How does a small protein grip a mostly helical surface where greasy side chains sit among acidic and basic ones? It has to cover the nonpolar patches without burying a charge that has no partner. That is the problem posed by this site on a MarR family transcriptional regulator from Halobacterium, and the binder is a 120-residue nanobody.

The target sequence: MTDRIGSSTNSDDGGFSRPPAVQARGAITTHAEEFALSKREVVERVVSILDDVNEELVRDELDRLEREGEIYLVGEGDSAEVHRT

The starting nanobody: EVQLVESGGGLVQPGGSLRLSCTTSTSISDFFKVGWYRQAPGKQRELVASIFGNGKAYYADSMKGRFTISRDNARNTVFLEMNNLTTEDTAVYYCNAYLIGDSGGSDDYWGQGTQVTVSS

Co-folded model of the target and the binder:
């Protein structure tokens, strides 16, 4: 089926075909919205949920989201709480 | 078009149990996360439990130990088993399905809700 090639940027595929980094950011933000979790717990949950995601990637995406202002951390190190902005 | 239909709500006495069902019009394996939320009169909607595509489940702290979320891929259904209910569990319960957007944002789909009333 080729009728949608190159014509849509909003494909409704559930996000499972997205790159691992995009999936990791989605998992981080949904957890930050719904729970008050430490950075360690966020990393552990995201790695446990996603197949092609390791701890290093999740930590890189946490740093990216913080730099972009999408999340903020309260505290220091792995015990810091992750919150949605 | 994704549609979610909740069922299984009703009237139950304190200490009783109910099982809620959320049936989706598409495969539930297509969603990143499916969750149950509830809203009591005059209160904000709150998370009850969520289950991810790989079967991992997470619960709001106040529900832990009494409620169980599960999924049946063959029936495109997510369940919420509620035990040892109290009047404080009286609320409309909503099913929510979550899809990841291009930048890690979300598209949410909500059911119409099912009323749970815990009263003696």
């Amino acid at each position: 089926m080729t009728d949608r090639i190159g014509s849509s940027t909003n494909s409704d595929d559930g996000g499972f075909s997205r790159p691992p980094a995009v999936q990791a950011r989605g998992a981080i933000t949904t957890h930050a919205e719904e729970f008050a979790l430490s950075k360690r717990e966020v990393v552990e949950r995201v790695v446990s949920i996603l197949d092609d995601v390791n701890e290093e990637l999740v930590r890189d995406e946490l740093d990216r989201l913080e730099r972009e202002g999408e999340i903020y951390l309260v505290g220091e190190g792995d015990s810091a709480e992750v919150h949605r902005t | 078009e994704v549609q979610l239909v909740e069922s299984g709500g009703g009237l139950v006495q304190p200490g009783g149990s109910l099982r809620l069902s959320c049936t989706t019009s598409t495969s539930i394996s297509d969603f990143f996360k499916v969750g149950w939320y509830r809203q009591a009169p005059g209160k904000q909607r709150e998370l009850v439990a969520s289950i991810f595509g790989n079967g991992k489940a997470y619960y709001a702290d106040s529900m832990k130990g009494r409620f169980t979320i599960s999924r049946d891929n063959a029936r495109n259904t997510v369940f919420l088993e509620m035990n040892n209910l109290t009047t404080e569990d009286t609320a409309v319960y909503y099913c929510n399905a979550y899809l990841i957007g291009d930048s890690g944002g979300s598209d949410d789909y909500w059911g119409q809700g099912t009323q749970v009333t815990v009263s003696s």

Every structure and verdict here comes from computation, with no affinity measured. Residues are numbered sequentially along each chain, not by an antibody scheme. Mutations are always in the binder, and each variant is built from and compared with the current lead, the best design so far.

## I100→A

Does I100→A strengthen or weaken the complex? It is predicted to weaken it greatly. In the starting design, this CDR3 isoleucine rests against the target's helical Q23 and G26. With alanine, no reliable binding arrangement emerges, perhaps because a methyl group cannot cover the surface that the target's glycine leaves open.

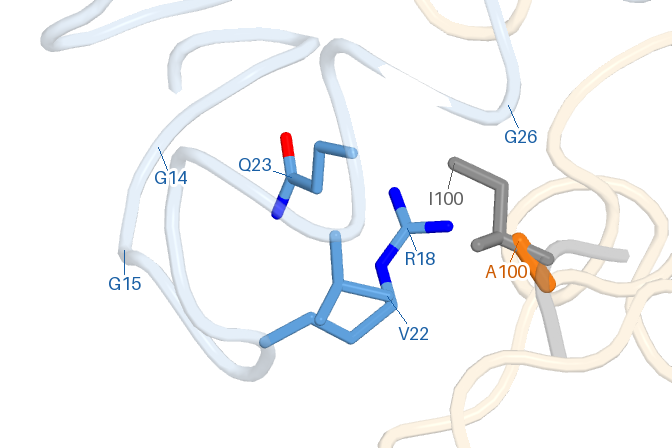
I100→A near target Q23 and G26, with the old side chain gray, the new one orange and target residues blue. Only one of the repeated predictions is pictured each time, with dashes for its possible hydrogen bonds; the text counts only contacts that most of the models share.

## I100→G

Should the I100→G variant bind worse than the current lead? Yes, it is expected to. Glycine removes the side chain that meets target Q23 and G26, and the nanobody cannot be placed with confidence. The contacts do not explain why the loss is milder than with alanine.

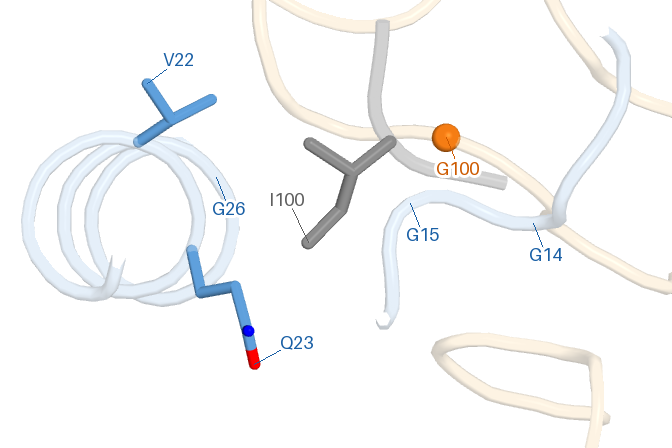
I100→G, laid onto the earlier design's pose, near target Q23 and G26.

## N54→S and D102→N

Does the variant with N54→S and D102→N bind more tightly? No, about as tightly by prediction, so neither mutation is kept. In CDR2, position 54 moves its hydrogen bond from the backbone of target S48 to that of I49. In CDR3, position 102 trades a salt bridge with target R18 for a hydrogen bond, while binder D30 gains a backbone bond to target G14. These exchanges may roughly cancel.

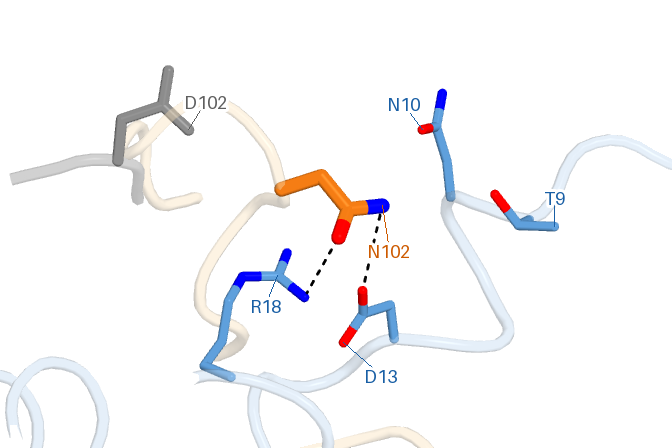
D102→N near target D13 and R18, with the old binder laid onto the new pose.

## Y58→F and D102→G

Do Y58→F and D102→G together raise binding? They do in the prediction, and this variant becomes the current lead. Without its hydroxyl, the CDR2 ring keeps target F35, R45 and I49 and adds H31. Glycine at 102 gives up the salt bridge to target R18. A less polar ring may suit this largely greasy patch, but neither mutation can be credited alone.

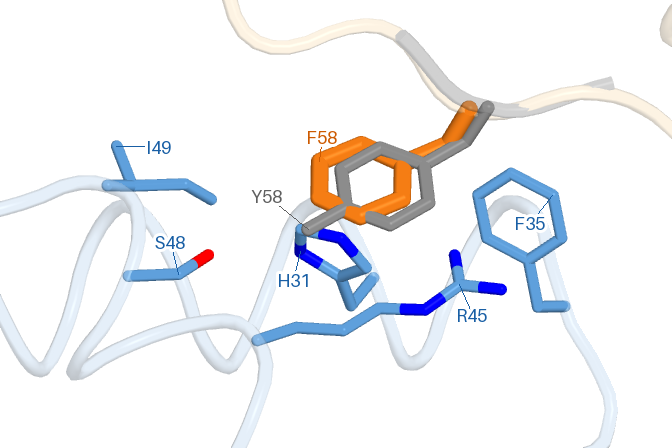
Y58→F among target H31, F35, R45 and I49.

## F31→Q and K56→S

Do F31→Q and K56→S strengthen or weaken the complex? They weaken the modelled complex. In CDR1, Q31 replaces a faint contact with target G14 by a hydrogen bond to R18. In CDR2, S56 only grazes target S48 and I49, where lysine lay against S48. The binder shifts, and although its L99 and I100 gain contacts, its F32 loses target F16, A27 and L50. That loss may outweigh the gains, and either mutation could be responsible.

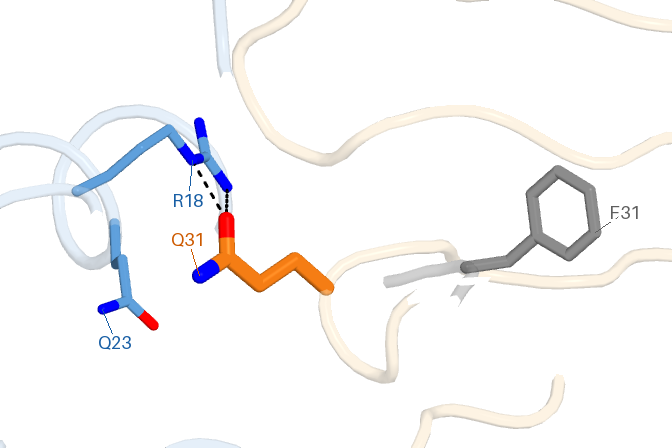
F31→Q near target R18 and Q23, with the old binder laid onto the new pose.

## S106→T

Should S106→T make binding worse than in the current lead? No, it is predicted to stay about the same, and serine is retained. This CDR3 serine has no lasting contact with the target, and threonine merely brushes target R84, which suggests a peripheral position.

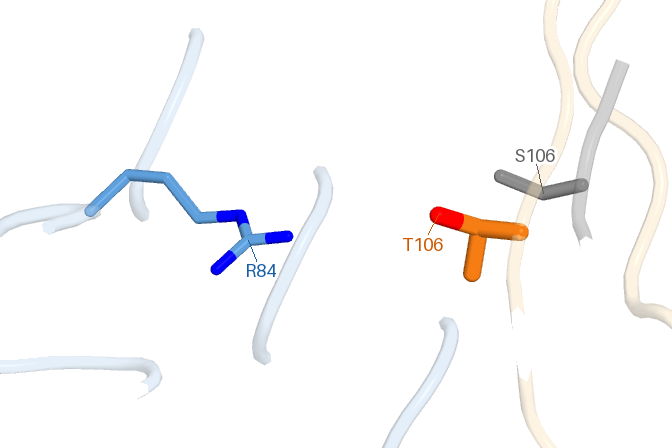
S106→T beside target R84.

## K33→Q

Does the K33→Q variant bind more tightly? No, it is computed to bind far less tightly. The CDR1 lysine lies against target T30 and forms a salt bridge with E34. Glutamine is shorter and neutral, and yields no dependable complex, probably because the target's glutamate needs a positive partner.

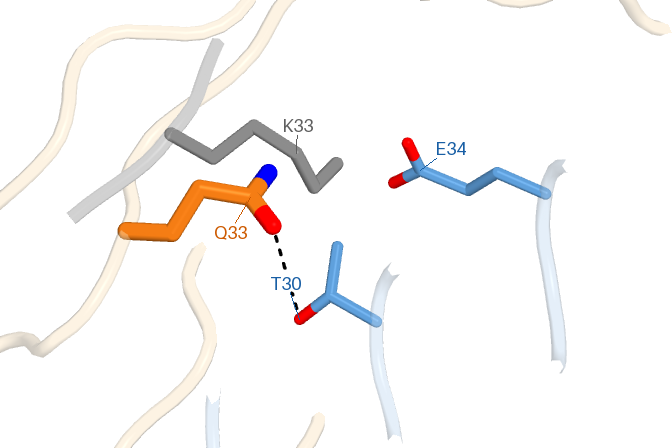
K33→Q beside target T30 and E34.

## K56→Y

Does K56→Y raise binding? It doesn't; predicted binding drops sharply. Lysine leans on target S48, whereas tyrosine leaves the nanobody without a convincing placement. A rigid ring may fit poorly where a flexible chain can bend aside.

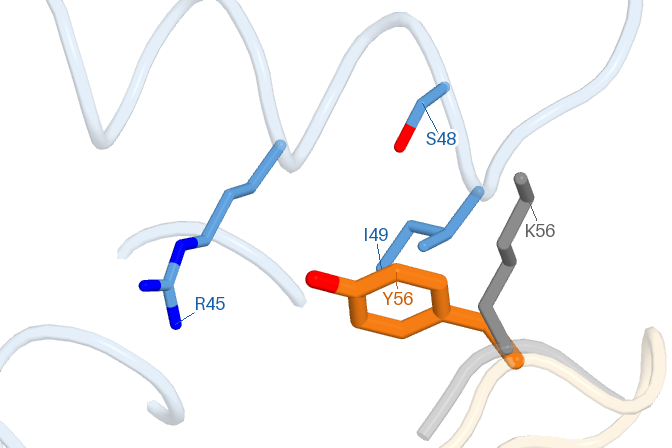
K56→Y near target R45, S48 and I49.

## I100→T

Is the complex stronger or weaker with I100→T? Much weaker, as modelled. In the current lead, I100 touches target G15, R18 and G26, and its backbone hydrogen-bonds to R18. Threonine branches as isoleucine does but is smaller and polar, and no trustworthy pose results. Branching alone seems insufficient.

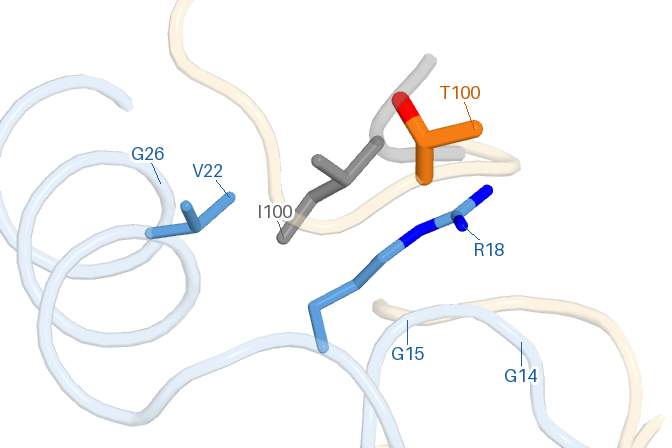
I100→T near target G15, R18 and G26.

## F52→S

Should we expect the F52→S variant to bind worse? Yes, the prediction is far worse. The CDR2 phenylalanine spans target H31 and I49, and with serine the binding geometry becomes uncertain. A small polar group presumably cannot replace the ring's broad surface.

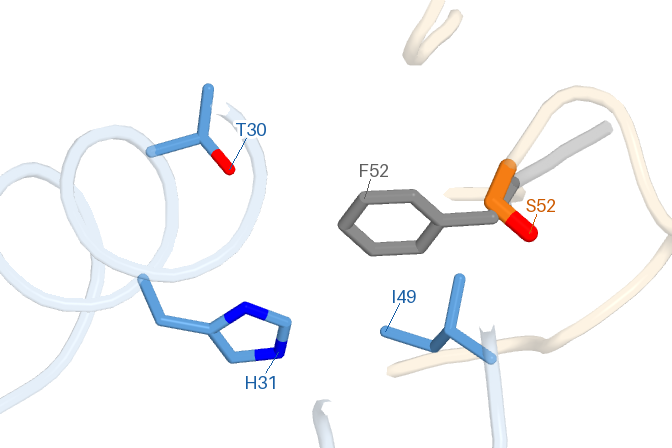
F52→S, laid onto the earlier design's pose, near target T30, H31 and I49.

## Y98→R

Does the Y98→R variant bind more tightly than the current lead? Yes, it is predicted to, and it takes over as lead. The CDR3 tyrosine simply rests on target T30, while arginine hydrogen-bonds to T30 and forms a salt bridge with target E33. Pairing that acid apparently outweighs two losses: binder F32 leaves target F16, and binder N54 loses a hydrogen bond to the backbone of target I49.

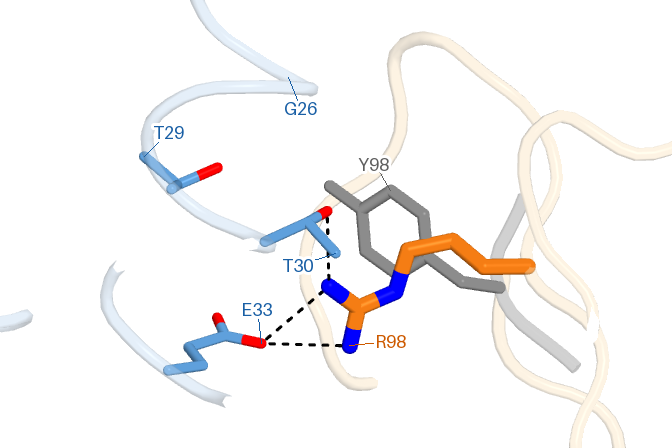
Y98→R beside target T30 and E33.

## K33→H and R98→Y

Would K33→H with R98→Y raise binding? It wouldn't; computed binding falls steeply, with no reliable pose. The mutations remove the salt-bridge partners of target E34 and E33, and histidine is short and mostly uncharged at neutral pH. Since R98→Y alone would just restore the previous lead, the failure to dock points to K33→H.

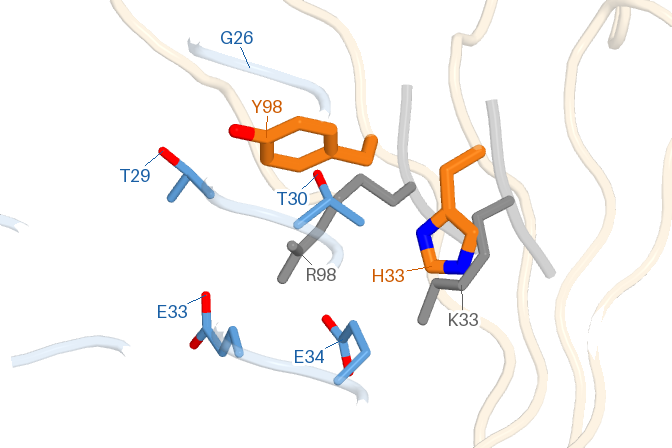
R98→Y and K33→H near target T30, E33 and E34.

## F32→L and R98→A

Do F32→L and R98→A strengthen or weaken the complex? They are predicted to weaken it severely, and the pose moves. In CDR1, F32 covers target G26, A27, T30 and I49, but leucine reaches only G26. Alanine at 98 loses the bonds to target T30 and E33. Both losses plausibly matter, though their shares cannot be separated.

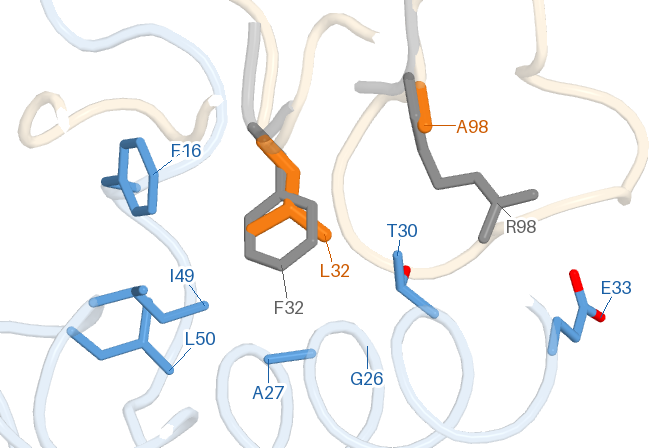
F32→L and R98→A near target G26, A27, T30, E33 and I49.

## G101→N

Should the G101→N variant bind worse than the current lead? No, it is expected to bind better, and the mutation is carried forward. This CDR3 glycine skims target V22, and asparagine only skims R18 and V22. Such light contacts do not explain the gain, though replacing glycine might steady the loop.

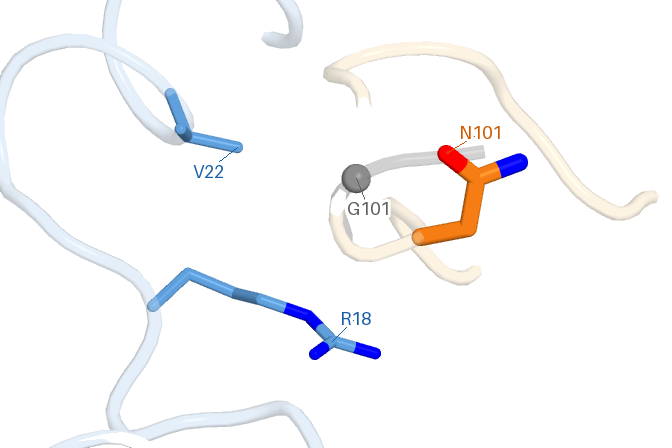
G101→N beside target R18 and V22.

## F32→G

Does the F32→G variant hold the target more tightly? No, far less tightly by prediction. In the current lead, the ring sits on target G26, A27 and L50, and without it no credible complex forms. Small residues on a helix leave room that a large side chain probably needs to fill.

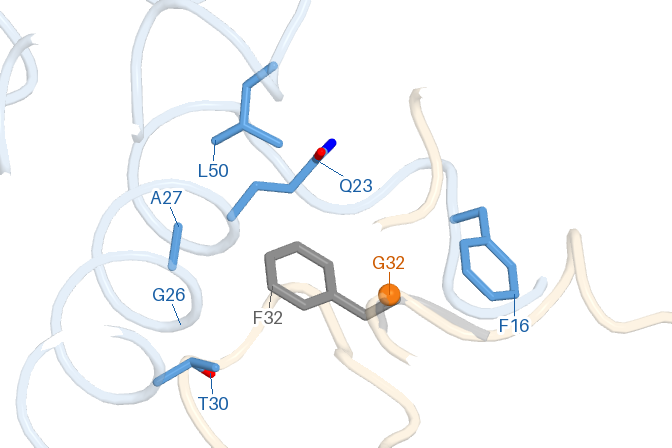
F32→G, laid onto the earlier design's pose, near target G26, A27 and L50.

## K56→H

Does K56→H increase binding? It doesn't; it lowers modelled binding. Lysine now rests on target I49, while histidine touches both S48 and I49 and hydrogen-bonds to the S48 backbone. Binder N54 switches its hydrogen bond from target S48 to I49, and binder D30 and F32 gain contacts. The contacts offer no clear reason for the decline.

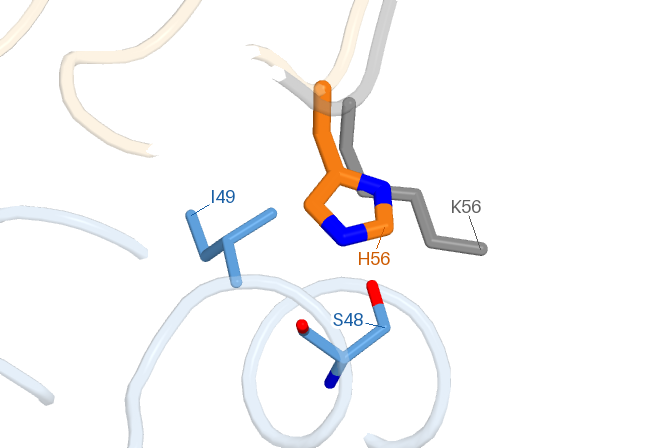
K56→H beside target S48 and I49.

## I100→Y

Does I100→Y make the complex stronger or weaker? Weaker, in the prediction. Tyrosine keeps isoleucine's backbone bond to target R18 and contact with G26, adds packing against R18 and Q23, and hydrogen-bonds to the Q23 backbone. However, binder F32 loses target A27 and L50, so the larger ring may gain its contacts at a neighbour's expense.

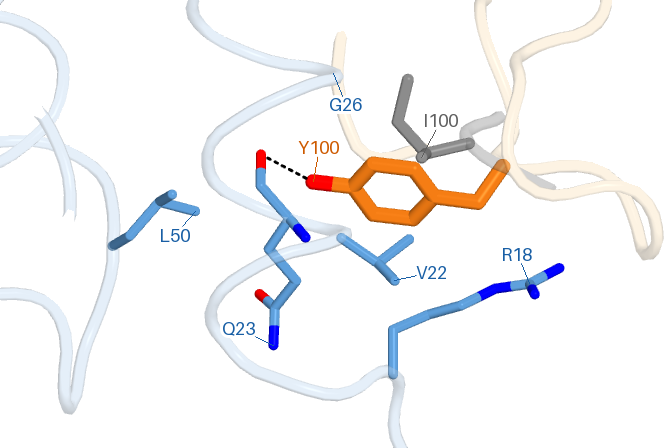
I100→Y near target R18, Q23, G26 and L50.

## F58→T

Should the F58→T variant bind worse than the current lead? Yes, it is computed to bind much worse. Phenylalanine lies against target F35, R45 and I49, whereas threonine makes no consistent contact. CDR1 picks up some contacts, but binder F32 loses target G26, binder S50 its hydrogen bond to target E34, and binder F52 its contact with target T30. The ring seems to help seat the wider interface.

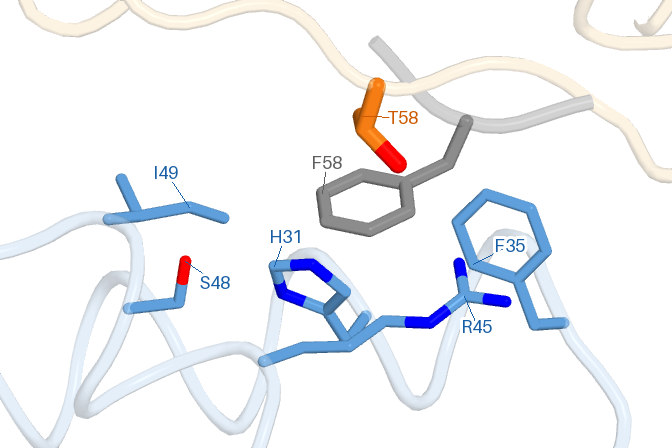
F58→T near target F35, R45 and I49.

## I100→W

Does the I100→W variant bind more tightly? No, it is predicted to bind far less tightly. The backbone bond to target R18 survives, but tryptophan lies against R18 and Q23 instead of G26, and binder F32 loses target L50. Together with the other mutations here, this suggests a space that suits isoleucine's size and shape.

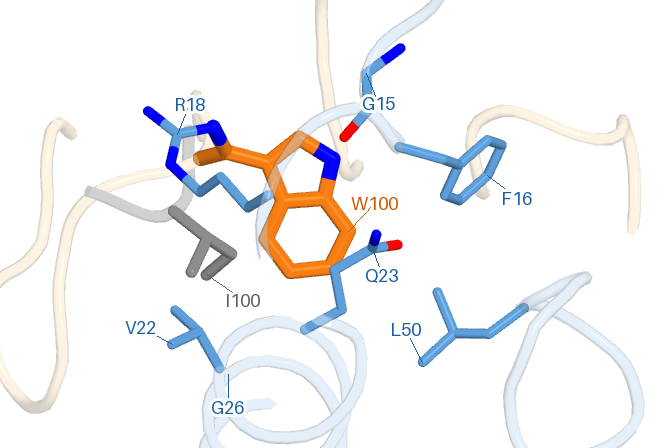
I100→W near target R18, Q23, G26 and L50.

## The resulting design

Which design comes out best? The one carrying Y58→F, Y98→R, G101→N and D102→G. It is predicted to bind far better than the starting nanobody, and its interface is modelled with confidence.

Its sequence: EVQLVESGGGLVQPGGSLRLSCTTSTSISDFFKVGWYRQAPGKQRELVASIFGNGKAFYADSMKGRFTISRDNARNTVFLEMNNLTTEDTAVYYCNARLINGSGGSDDYWGQGTQVTVSS

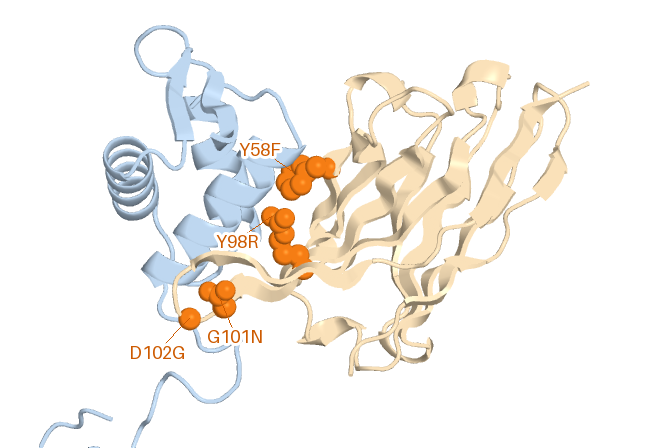
The whole final complex, with the target pale blue, the binder pale orange and side chains that differ from the start as orange spheres.

So what does this target want from a binder? The predictions favor positive side chains facing its helical acids, with binder K33 on target E34 and binder R98 on target E33 and T30. Binder Y37 and S50 also hydrogen-bond to target E34, and binder L47 rests on target E34 and F35, though no variant tests these positions.

They also favor phenylalanines over the nonpolar patches: F32 on target G26, A27 and L50, F52 on target T30, H31 and I49, and F58 on target F35, R45 and I49. At binder position 100, over target G26, isoleucine beats every smaller, polar or aromatic replacement tried. Lysine is preferred at 56 and asparagine at 101, for less evident reasons, while 102 and 106 appear more tolerant.

The predictions argue against neutralizing the salt-bridging K33 and R98, shrinking the aromatic rings, or adding bulk at 100 that buys new contacts while loosening those of binder F32.